# Side-chain requirements of an antibody Fv directed at a clostridial metallopeptidase family protein

The site on this metallopeptidase family protein from Clostridia posed a mixed chemical problem. A binder had to accommodate a helix rich in acidic residues, cover neighbouring nonpolar side chains and satisfy the backbone of an exposed strand. All structures were modelled, and every gain, loss or neutral effect described here was computed rather than measured.

Target sequence: MSVISIERFGDILDELAQELPGEFYDELNLGVCLEPSPKLHPQARGNDLYILGEYSCSSMGRGVVIYYGSFERLFGDLSEDGLKDEIRKTLRHEFRHHMEGRAGERGLEIEDENNLKGYLNS

Starting Fv: VH: DVQLVESGGGLVQPGGSRKLSCAASGFTFSKDKMHWVRQAPEMGLEWVAYIIGSGYVIYYGDTVKGRFTISRDNPKNTLFLQMTSLRSEDTAMYYCARASIDKDKGYELDFYWGQGTSVTVSS VL: NIMLTQSPSSLAVSAGERVTMSCKSTQSLFDAYYNLNLLAWYQQKPGQSPKLLIYWASNRASGVPDRFTGSGSGTDFTLTINSVQPEDLAVYYCHQLSYPETFGGGTKLEIK

The predicted pose of the binder on its target:
Amino acid sequence: MSVISIERFGDILDELAQELPGEFYDELNLGVCLEPSPKLHPQARGNDLYILGEYSCSSMGRGVVIYYGSFERLFGDLSEDGLKDEIRKTLRHEFRHHMEGRAGERGLEIEDENNLKGYLNS
Amino acid sequence: DVQLVESGGGLVQPGGSRKLSCAASGFTFSKDKMHWVRQAPEMGLEWVAYIIGSGYVIYYGDTVKGRFTISRDNPKNTLFLQMTSLRSEDTAMYYCARASIDKDKGYELDFYWGQGTSVTVSS
Amino acid sequence: NIMLTQSPSSLAVSAGERVTMSCKSTQSLFDAYYNLNLLAWYQQKPGQSPKLLIYWASNRASGVPDRFTGSGSGTDFTLTINSVQPEDLAVYYCHQLSYPETFGGGTKLEIK
Repeated sequence: MSVISIERFGDILDELAQELPGEFYDELNLGVCLEPSPKLHPQARGNDLYILGEYSCSSMGRGVVIYYGSFERLFGDLSEDGLKDEIRKTLRHEFRHHMEGRAGERGLEIEDENNLKGYLNS
Repeated sequence: DVQLVESGGGLVQPGGSRKLSCAASGFTFSKDKMHWVRQAPEMGLEWVAYIIGSGYVIYYGDTVKGRFTISRDNPKNTLFLQMTSLRSEDTAMYYCARASIDKDKGYELDFYWGQGTSVTVSS
Repeated sequence: NIMLTQSPSSLAVSAGERVTMSCKSTQSLFDAYYNLNLLAWYQQKPGQSPKLLIYWASNRASGVPDRFTGSGSGTDFTLTINSVQPEDLAVYYCHQLSYPETFGGGTKLEIK
């Protein structure tokens, strides 16, 4: 199986973004941004902890970033359907950050911190 | 007939903000990918940003990430570029451009450019 | 980022002559899923916005005269004007449409 192109990845991401109810995009003025480069987690000990997506909230607004390069590095051997499932999970995880951020909740941030601690202590 | 009319350009101080608009007509705006591309005086073309038809997925060039925001209002057939933290190197003619891909005709591409609106960043 | 190098940067020819200009990319522009080279050519006449000439390396856009021919694949692409006309005075740009999108530096064509 060849690695899916960023162009096809983008088309899949567009389809998945349209699965979400329109109200999920309220206050998401920066939208879903696709990045071609991978993003290695700053605390990675090797090429084994990549950031697939991020939710950001800044003075410019709120947005979701999806890192194509990270998917290429971690999931380059998956079928297109398998990759689509991973993209869907990542996208929905970041939108949950958006929903919690709007409501002032920190549940997913705490979960992400705990997962990182597990990685570092393994 | 396709028309793209950019507006909102002008003179702005470094560090300032400016919002560009592009009014579209003559096609189904909500189906087409839209671009901002700029051309500095006596220079070549630089892709700035692009947004898919739905408006949900967005792509930025490296030089503008974190400073510029592309958006669209599909009911009003209008594309926007919100610019902040402007620098002298942002001085350019800004074009909006429509990309239409017909997958039933072998992915036939139509890529149509507006006339542009000029932004000058100067003290 | 994929870089596009256009050559020559400029040239001057007489009307009726054949012109060839090059666009080379640092990576292959072939997309195997779509079976397409993600490259377009534009013409920008003095004082005007760019106009699409060639899409996917070799397909003429609607209304473009037959004298314009695109060819090449992968990393090496060519725009040919078989019999240059006075109205072909312009800068010609190649554009790769993978992310992030980039343009070549342009080839300026002058008519003697």

Numbering runs sequentially along each chain and follows no antibody convention. Binder residues are labelled heavy-chain or light-chain, and each mutant was compared with the working design, the best one up to that point.

## 1. Light-chain Y34F

Light-chain Tyr34, in CDR-L1, lay against target Glu7 and Arg8 and hydrogen-bonded to Asp11. With phenylalanine there, the binder was predicted to be a far weaker hit than the working design. No reliable pose emerged. Because only the hydroxyl had been removed, its bond to Asp11 was probably important.

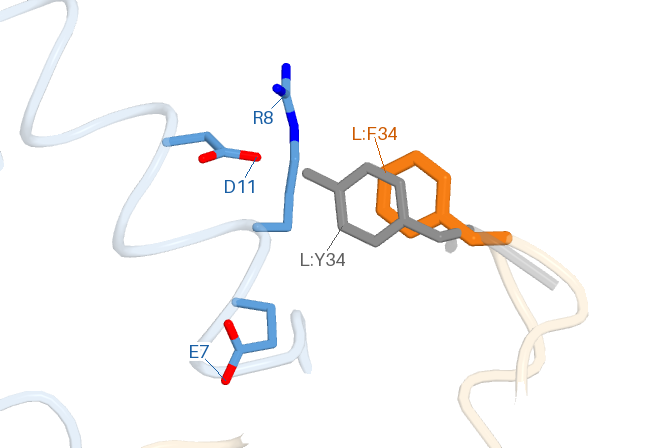
Light-chain Y34F, laid onto the earlier design's pose near target Glu7, Arg8 and Asp11, with the old side chain gray, the new one orange and target residues blue. Only one of the repeated predictions is pictured each time, with dashes for its possible hydrogen bonds; the description keeps to bonds found in a majority of the models.

## 2. Heavy-chain Y56L

Heavy-chain Tyr56, in CDR-H2, rested on target Ala17, Gln18 and Tyr25 and formed a backbone hydrogen bond with Val32. In silico, the leucine mutant looked essentially unchanged and was not adopted. Leucine kept all these contacts, suggesting that the patch did not require an aromatic ring.

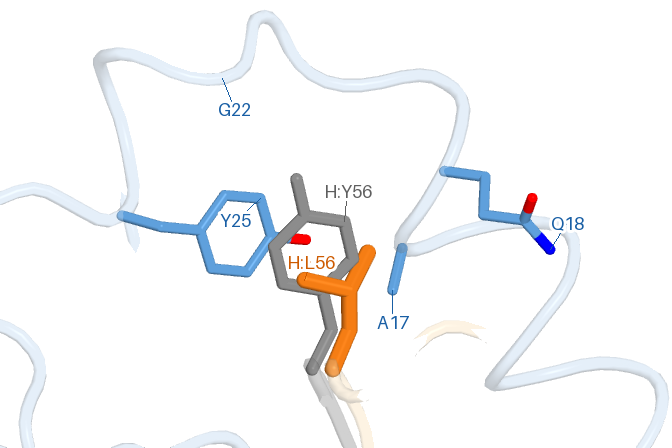
Heavy-chain Y56L beside target Ala17, Gln18, Gly22 and Tyr25.

## 3. Light-chain Y34T

Threonine replaced light-chain Tyr34, the partner of target Glu7, Arg8 and Asp11. The mutant performed worse than the working design in the model. Threonine made no lasting target contact, presumably being too short to deliver its hydroxyl. Heavy-chain Lys103 paired with Asp11 instead, while light-chain Asp31 and Leu38 lost hold of target Ser5 and Glu7, respectively.

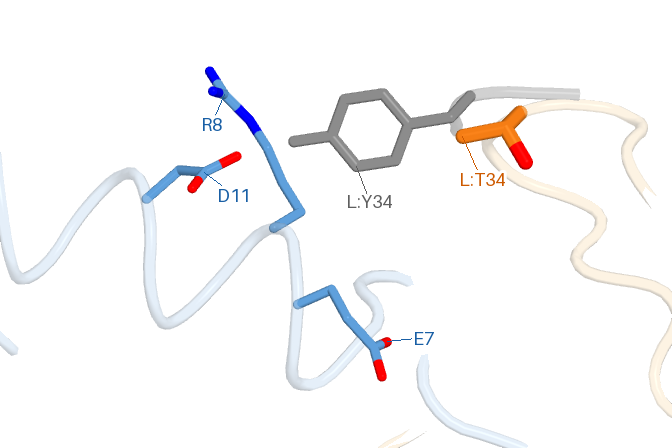
Light-chain Y34T with target Glu7, Arg8 and Asp11.

## 4. Light-chain Y34Q

Glutamine was next substituted for light-chain Tyr34 and its ring contacts with target Glu7 and Arg8. The predicted outcome was a loss of affinity. Glutamine only grazed Ser5 and Glu7, and the light-chain Asp31 and Leu38 contacts again disappeared, although light-chain Tyr33 gained a hydrogen bond to target Glu80. A flexible amide apparently replaced neither the ring's packing nor the bond to Asp11.

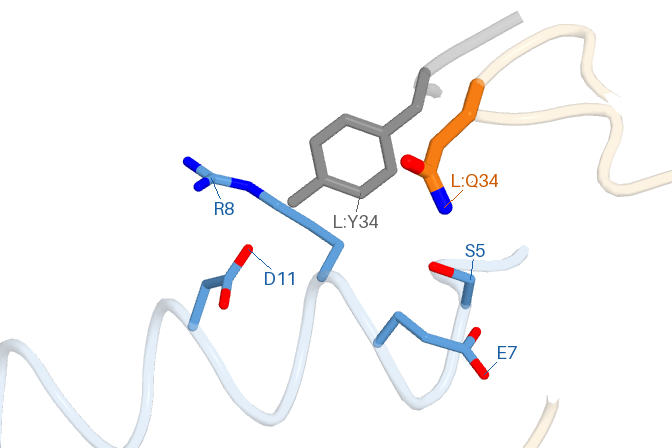
Light-chain Y34Q among target Ser5, Glu7, Arg8 and Asp11.

## 5. Light-chain Y34W

Tryptophan put a larger ring where light-chain Tyr34 met target Glu7, Arg8 and Asp11. This mutant was a far weaker predicted hit and could not be placed with confidence. Together, the substitutions suggested that the position needed both a ring and a hydrogen-bond donor, in tyrosine's particular geometry.

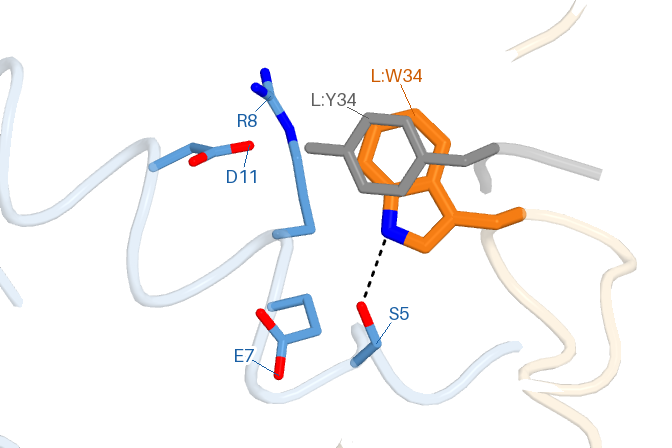
Light-chain Y34W near target Ser5, Glu7, Arg8 and Asp11.

## 6. Heavy-chain I58M

Heavy-chain Ile58, in CDR-H2, formed backbone hydrogen bonds with Val32 and Leu34 of the target strand. Computationally, methionine looked like an upgrade, and the mutant became the working design. Met58 kept the bond to Val32, though not that to Leu34, and settled against Leu30 and Gly31. Its longer, unbranched side chain probably reached loop surface that isoleucine could not.

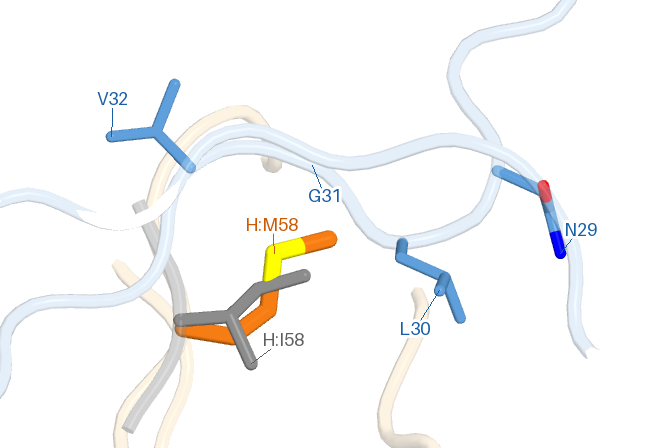
Heavy-chain I58M alongside target Asn29, Leu30, Gly31 and Val32.

## 7. Heavy-chain I52K

Heavy-chain Ile52, also in CDR-H2, leaned on target Asp14. The lysine mutant outperformed the working design in the model and was carried forward with I58M. Lys52 lay along Gly10 and Asp14 and formed a salt bridge with Asp11, so charge complementarity was the likely benefit. Light-chain Leu38 and Ser98 lost their contacts with target Glu7, but a potentially repulsive approach of light-chain Asp31 to that residue also disappeared.

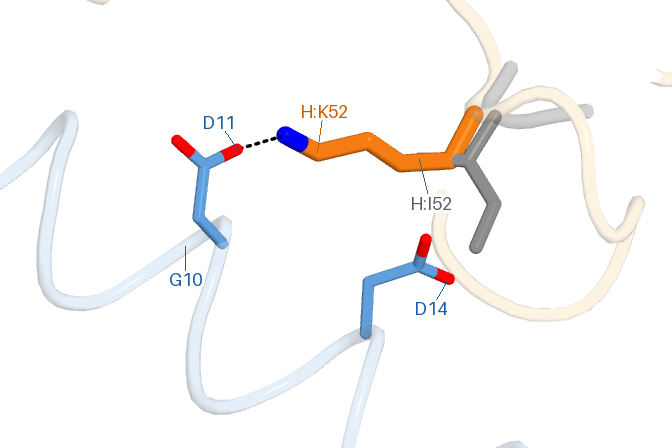
Heavy-chain I52K with target Gly10, Asp11 and Asp14.

## 8. Heavy-chain Y56V

Valine replaced heavy-chain Tyr56, which covered target Ala17, Gln18 and Tyr25. Affinity was predicted to fall. Valine retained Tyr25 and the backbone bond to Val32 but no longer reached Ala17 or Gln18. Unlike leucine, it seemed too short to span the patch.

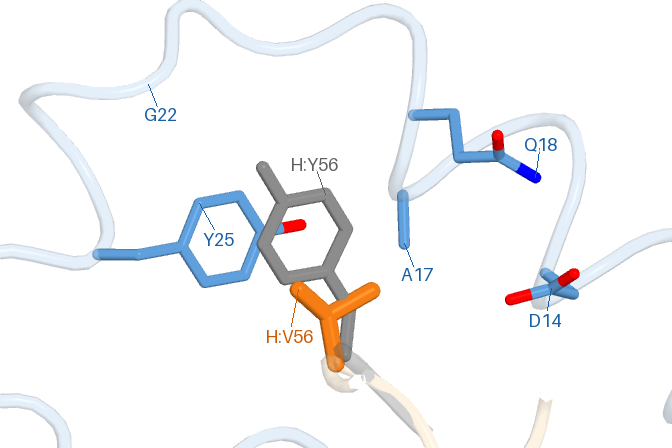
Heavy-chain Y56V near target Asp14, Ala17, Gln18, Gly22 and Tyr25.

## 9. Heavy-chain Y56E

Glutamate was placed at heavy-chain position 56, where tyrosine met target Ala17, Gln18 and Tyr25. The resulting binder was predicted to be a much weaker hit, and its pose was uncertain. A carboxylate was probably costly to bury on this uncharged patch, particularly beside an acidic helix.

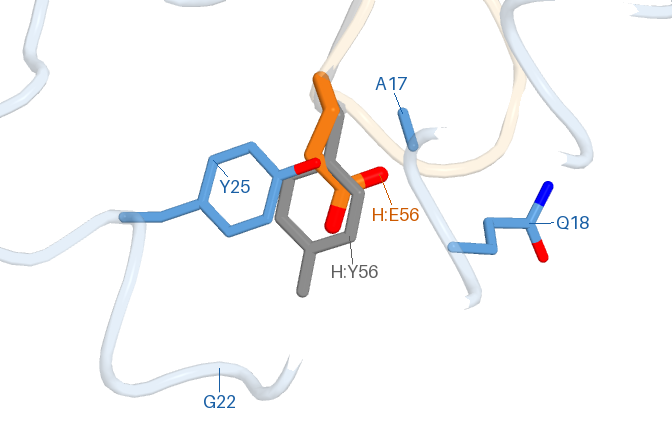
Heavy-chain Y56E beside target Ala17, Gln18, Gly22 and Tyr25.

## 10. Light-chain Y99K

Light-chain Tyr99, in CDR-L3, contacted target Ile6, Leu34, Glu35 and Pro36. It also hydrogen-bonded to Glu7 through its own backbone, and to the backbone of Leu34. In silico, lysine looked like a downgrade. It gave up these contacts for a salt bridge with target Glu72, while heavy-chain Lys52 gained one with Glu7. The new charge pairs apparently did not compensate for the ring's fit between helix and strand.

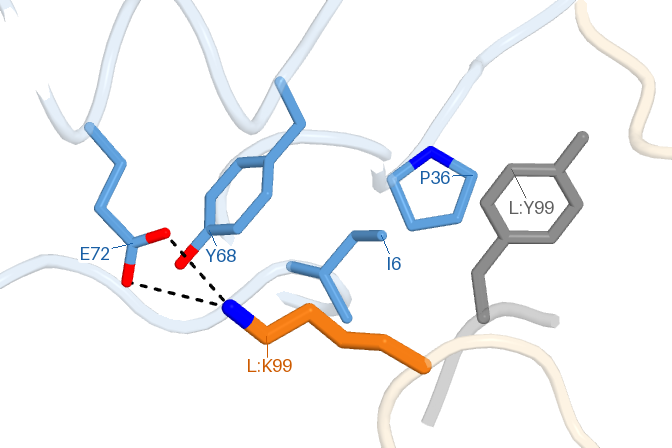
Light-chain Y99K, with the old binder laid onto the new pose, near target Ile6, Pro36, Tyr68 and Glu72.

## 11. Light-chain Y33L

Light-chain Tyr33, in CDR-L1, rested against target Arg8. The leucine mutant was computed to perform worse than the working design. Leucine still touched Arg8, but light-chain Asp31 lost its bond to target Ser5, amid other gains and losses. An aromatic face may suit arginine better, although the contacts did not settle the cause.

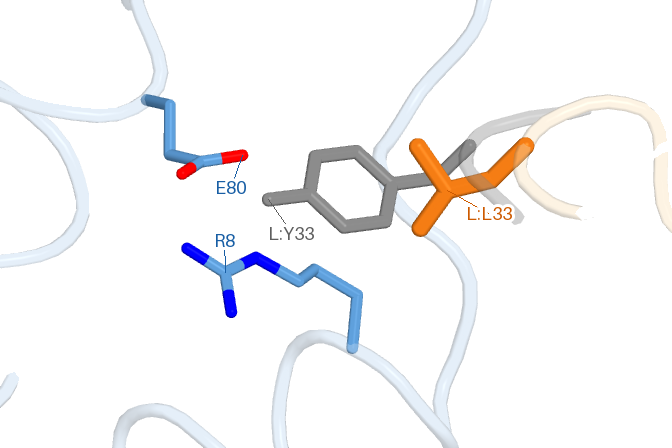
Light-chain Y33L with target Arg8 and Glu80.

## 12. Heavy-chain Y56F

This mutation removed the hydroxyl of heavy-chain Tyr56, which lay over target Ala17, Gln18 and Tyr25. Little change in affinity was predicted, and tyrosine was retained. Phenylalanine preserved the packing and the backbone bond to Val32. As with leucine, sufficient nonpolar bulk appeared to be what mattered.

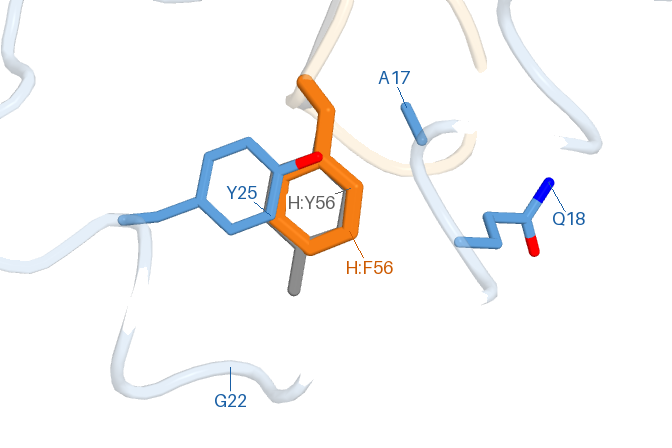
Heavy-chain Y56F against target Ala17, Gln18, Gly22 and Tyr25.

## 13. Light-chain P100W

Light-chain Pro100, in CDR-L3, only brushed target Pro36. With tryptophan, the binder was a weaker predicted hit. The indole packed against Pro36, but neighbouring light-chain Tyr99 lost its hydrogen bonds to target Glu7 and Leu34. Light-chain Glu101 also approached the like-charged Glu7, which gained a salt bridge with heavy-chain Lys52. Proline may have held the loop in a shape that positioned Tyr99.

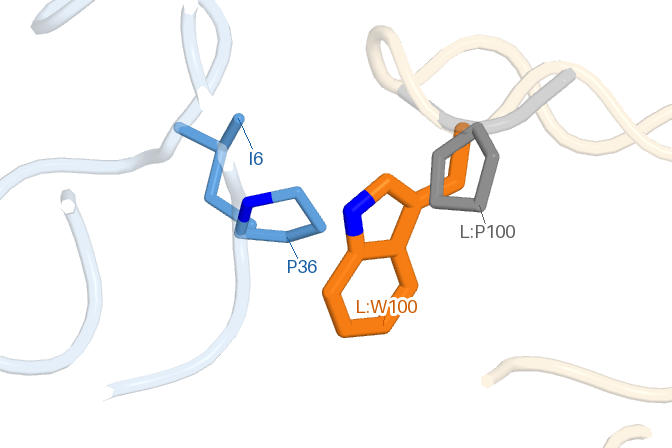
Light-chain P100W near target Ile6 and Pro36.

## 14. Heavy-chain V57T

Heavy-chain Val57, in CDR-H2, sat against target Leu13 and Asp14. Threonine looked like an improvement in the calculations and joined I52K and I58M in the working design. It kept both contacts, touched Val32 and hydrogen-bonded to Asp14, although light-chain Tyr99 lost contact with target Glu35. Being similar in shape to valine, threonine probably satisfied the carboxylate without sacrificing packing.

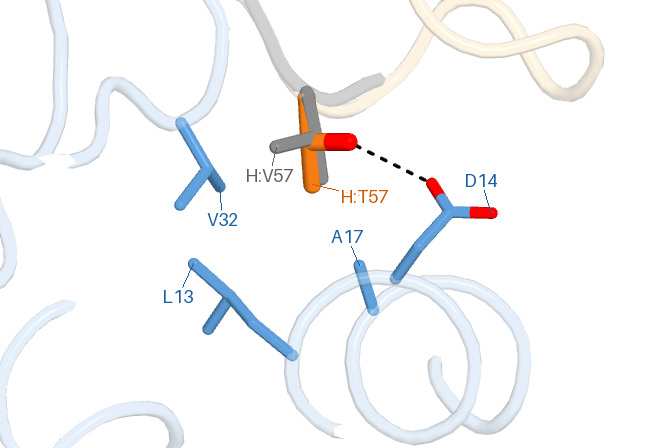
Heavy-chain V57T among target Leu13, Asp14, Ala17 and Val32.

## 15. Heavy-chain K52L

Leucine replaced heavy-chain Lys52, which paired with target Asp11 and lay against Asp14. The modelled mutant fared worse than the working design. Leucine touched only Asp14, as isoleucine had, and several contacts shifted elsewhere. The missing salt bridge was the likely cause, supporting a preference for positive charge here.

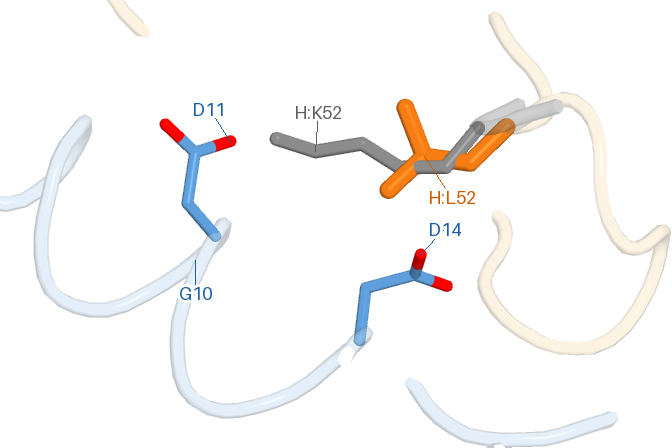
Heavy-chain K52L with target Gly10, Asp11 and Asp14.

## 16. Light-chain Y99W

Tryptophan replaced light-chain Tyr99, which packed against target Ile6, Leu34 and Pro36 and hydrogen-bonded to Glu7 and Leu34. A large loss of affinity was predicted. Tryptophan still met Ile6 and Pro36 but lost the Leu34 packing and the hydrogen bonds. Like lysine, it apparently could not reproduce tyrosine's combination of shape and bonding.

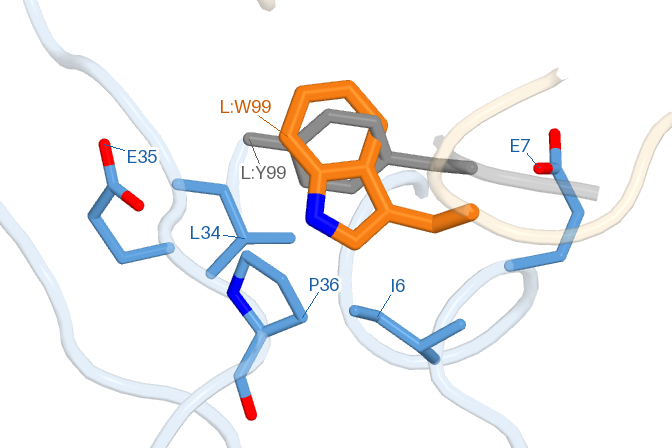
Light-chain Y99W among target Ile6, Glu7, Leu34, Glu35 and Pro36.

## Final design and preferences of the site

The best design carried heavy-chain I52K/V57T/I58M and an unchanged light chain. It was predicted to bind far better than the starting Fv, and its interface was modelled with confidence.

Final Fv: VH: DVQLVESGGGLVQPGGSRKLSCAASGFTFSKDKMHWVRQAPEMGLEWVAYIKGSGYTMYYGDTVKGRFTISRDNPKNTLFLQMTSLRSEDTAMYYCARASIDKDKGYELDFYWGQGTSVTVSS VL: NIMLTQSPSSLAVSAGERVTMSCKSTQSLFDAYYNLNLLAWYQQKPGQSPKLLIYWASNRASGVPDRFTGSGSGTDFTLTINSVQPEDLAVYYCHQLSYPETFGGGTKLEIK

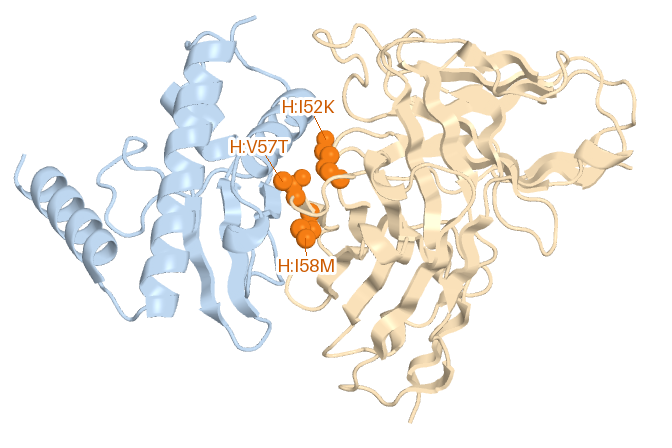
The whole final complex, with the target pale blue, the binder pale orange and the side chains that differ from the start as orange spheres.

The predictions favored a CDR-H2 that paired with the target backbone at Val32 while complementing the acidic helix. This meant a positive charge at heavy-chain 52 for Asp11, a small hydroxyl-bearing residue at 57 for Asp14, and a long, flexible nonpolar side chain at 58 for Leu30 and Gly31. Heavy-chain 56 accepted tyrosine, phenylalanine or leucine over target Ala17, Gln18 and Tyr25.

In the light chain, the predictions favored keeping Tyr34 for target Glu7, Arg8 and Asp11, Tyr99 for the surface around Ile6, Leu34 and Pro36, and Tyr33 against Arg8. They argued against a short or acidic residue at heavy-chain 56, a purely nonpolar one at heavy-chain 52, and tryptophan at light-chain 34, 99 or 100. New contacts tended to help when they left the hydrogen bonds of light-chain Tyr34 and Tyr99 intact.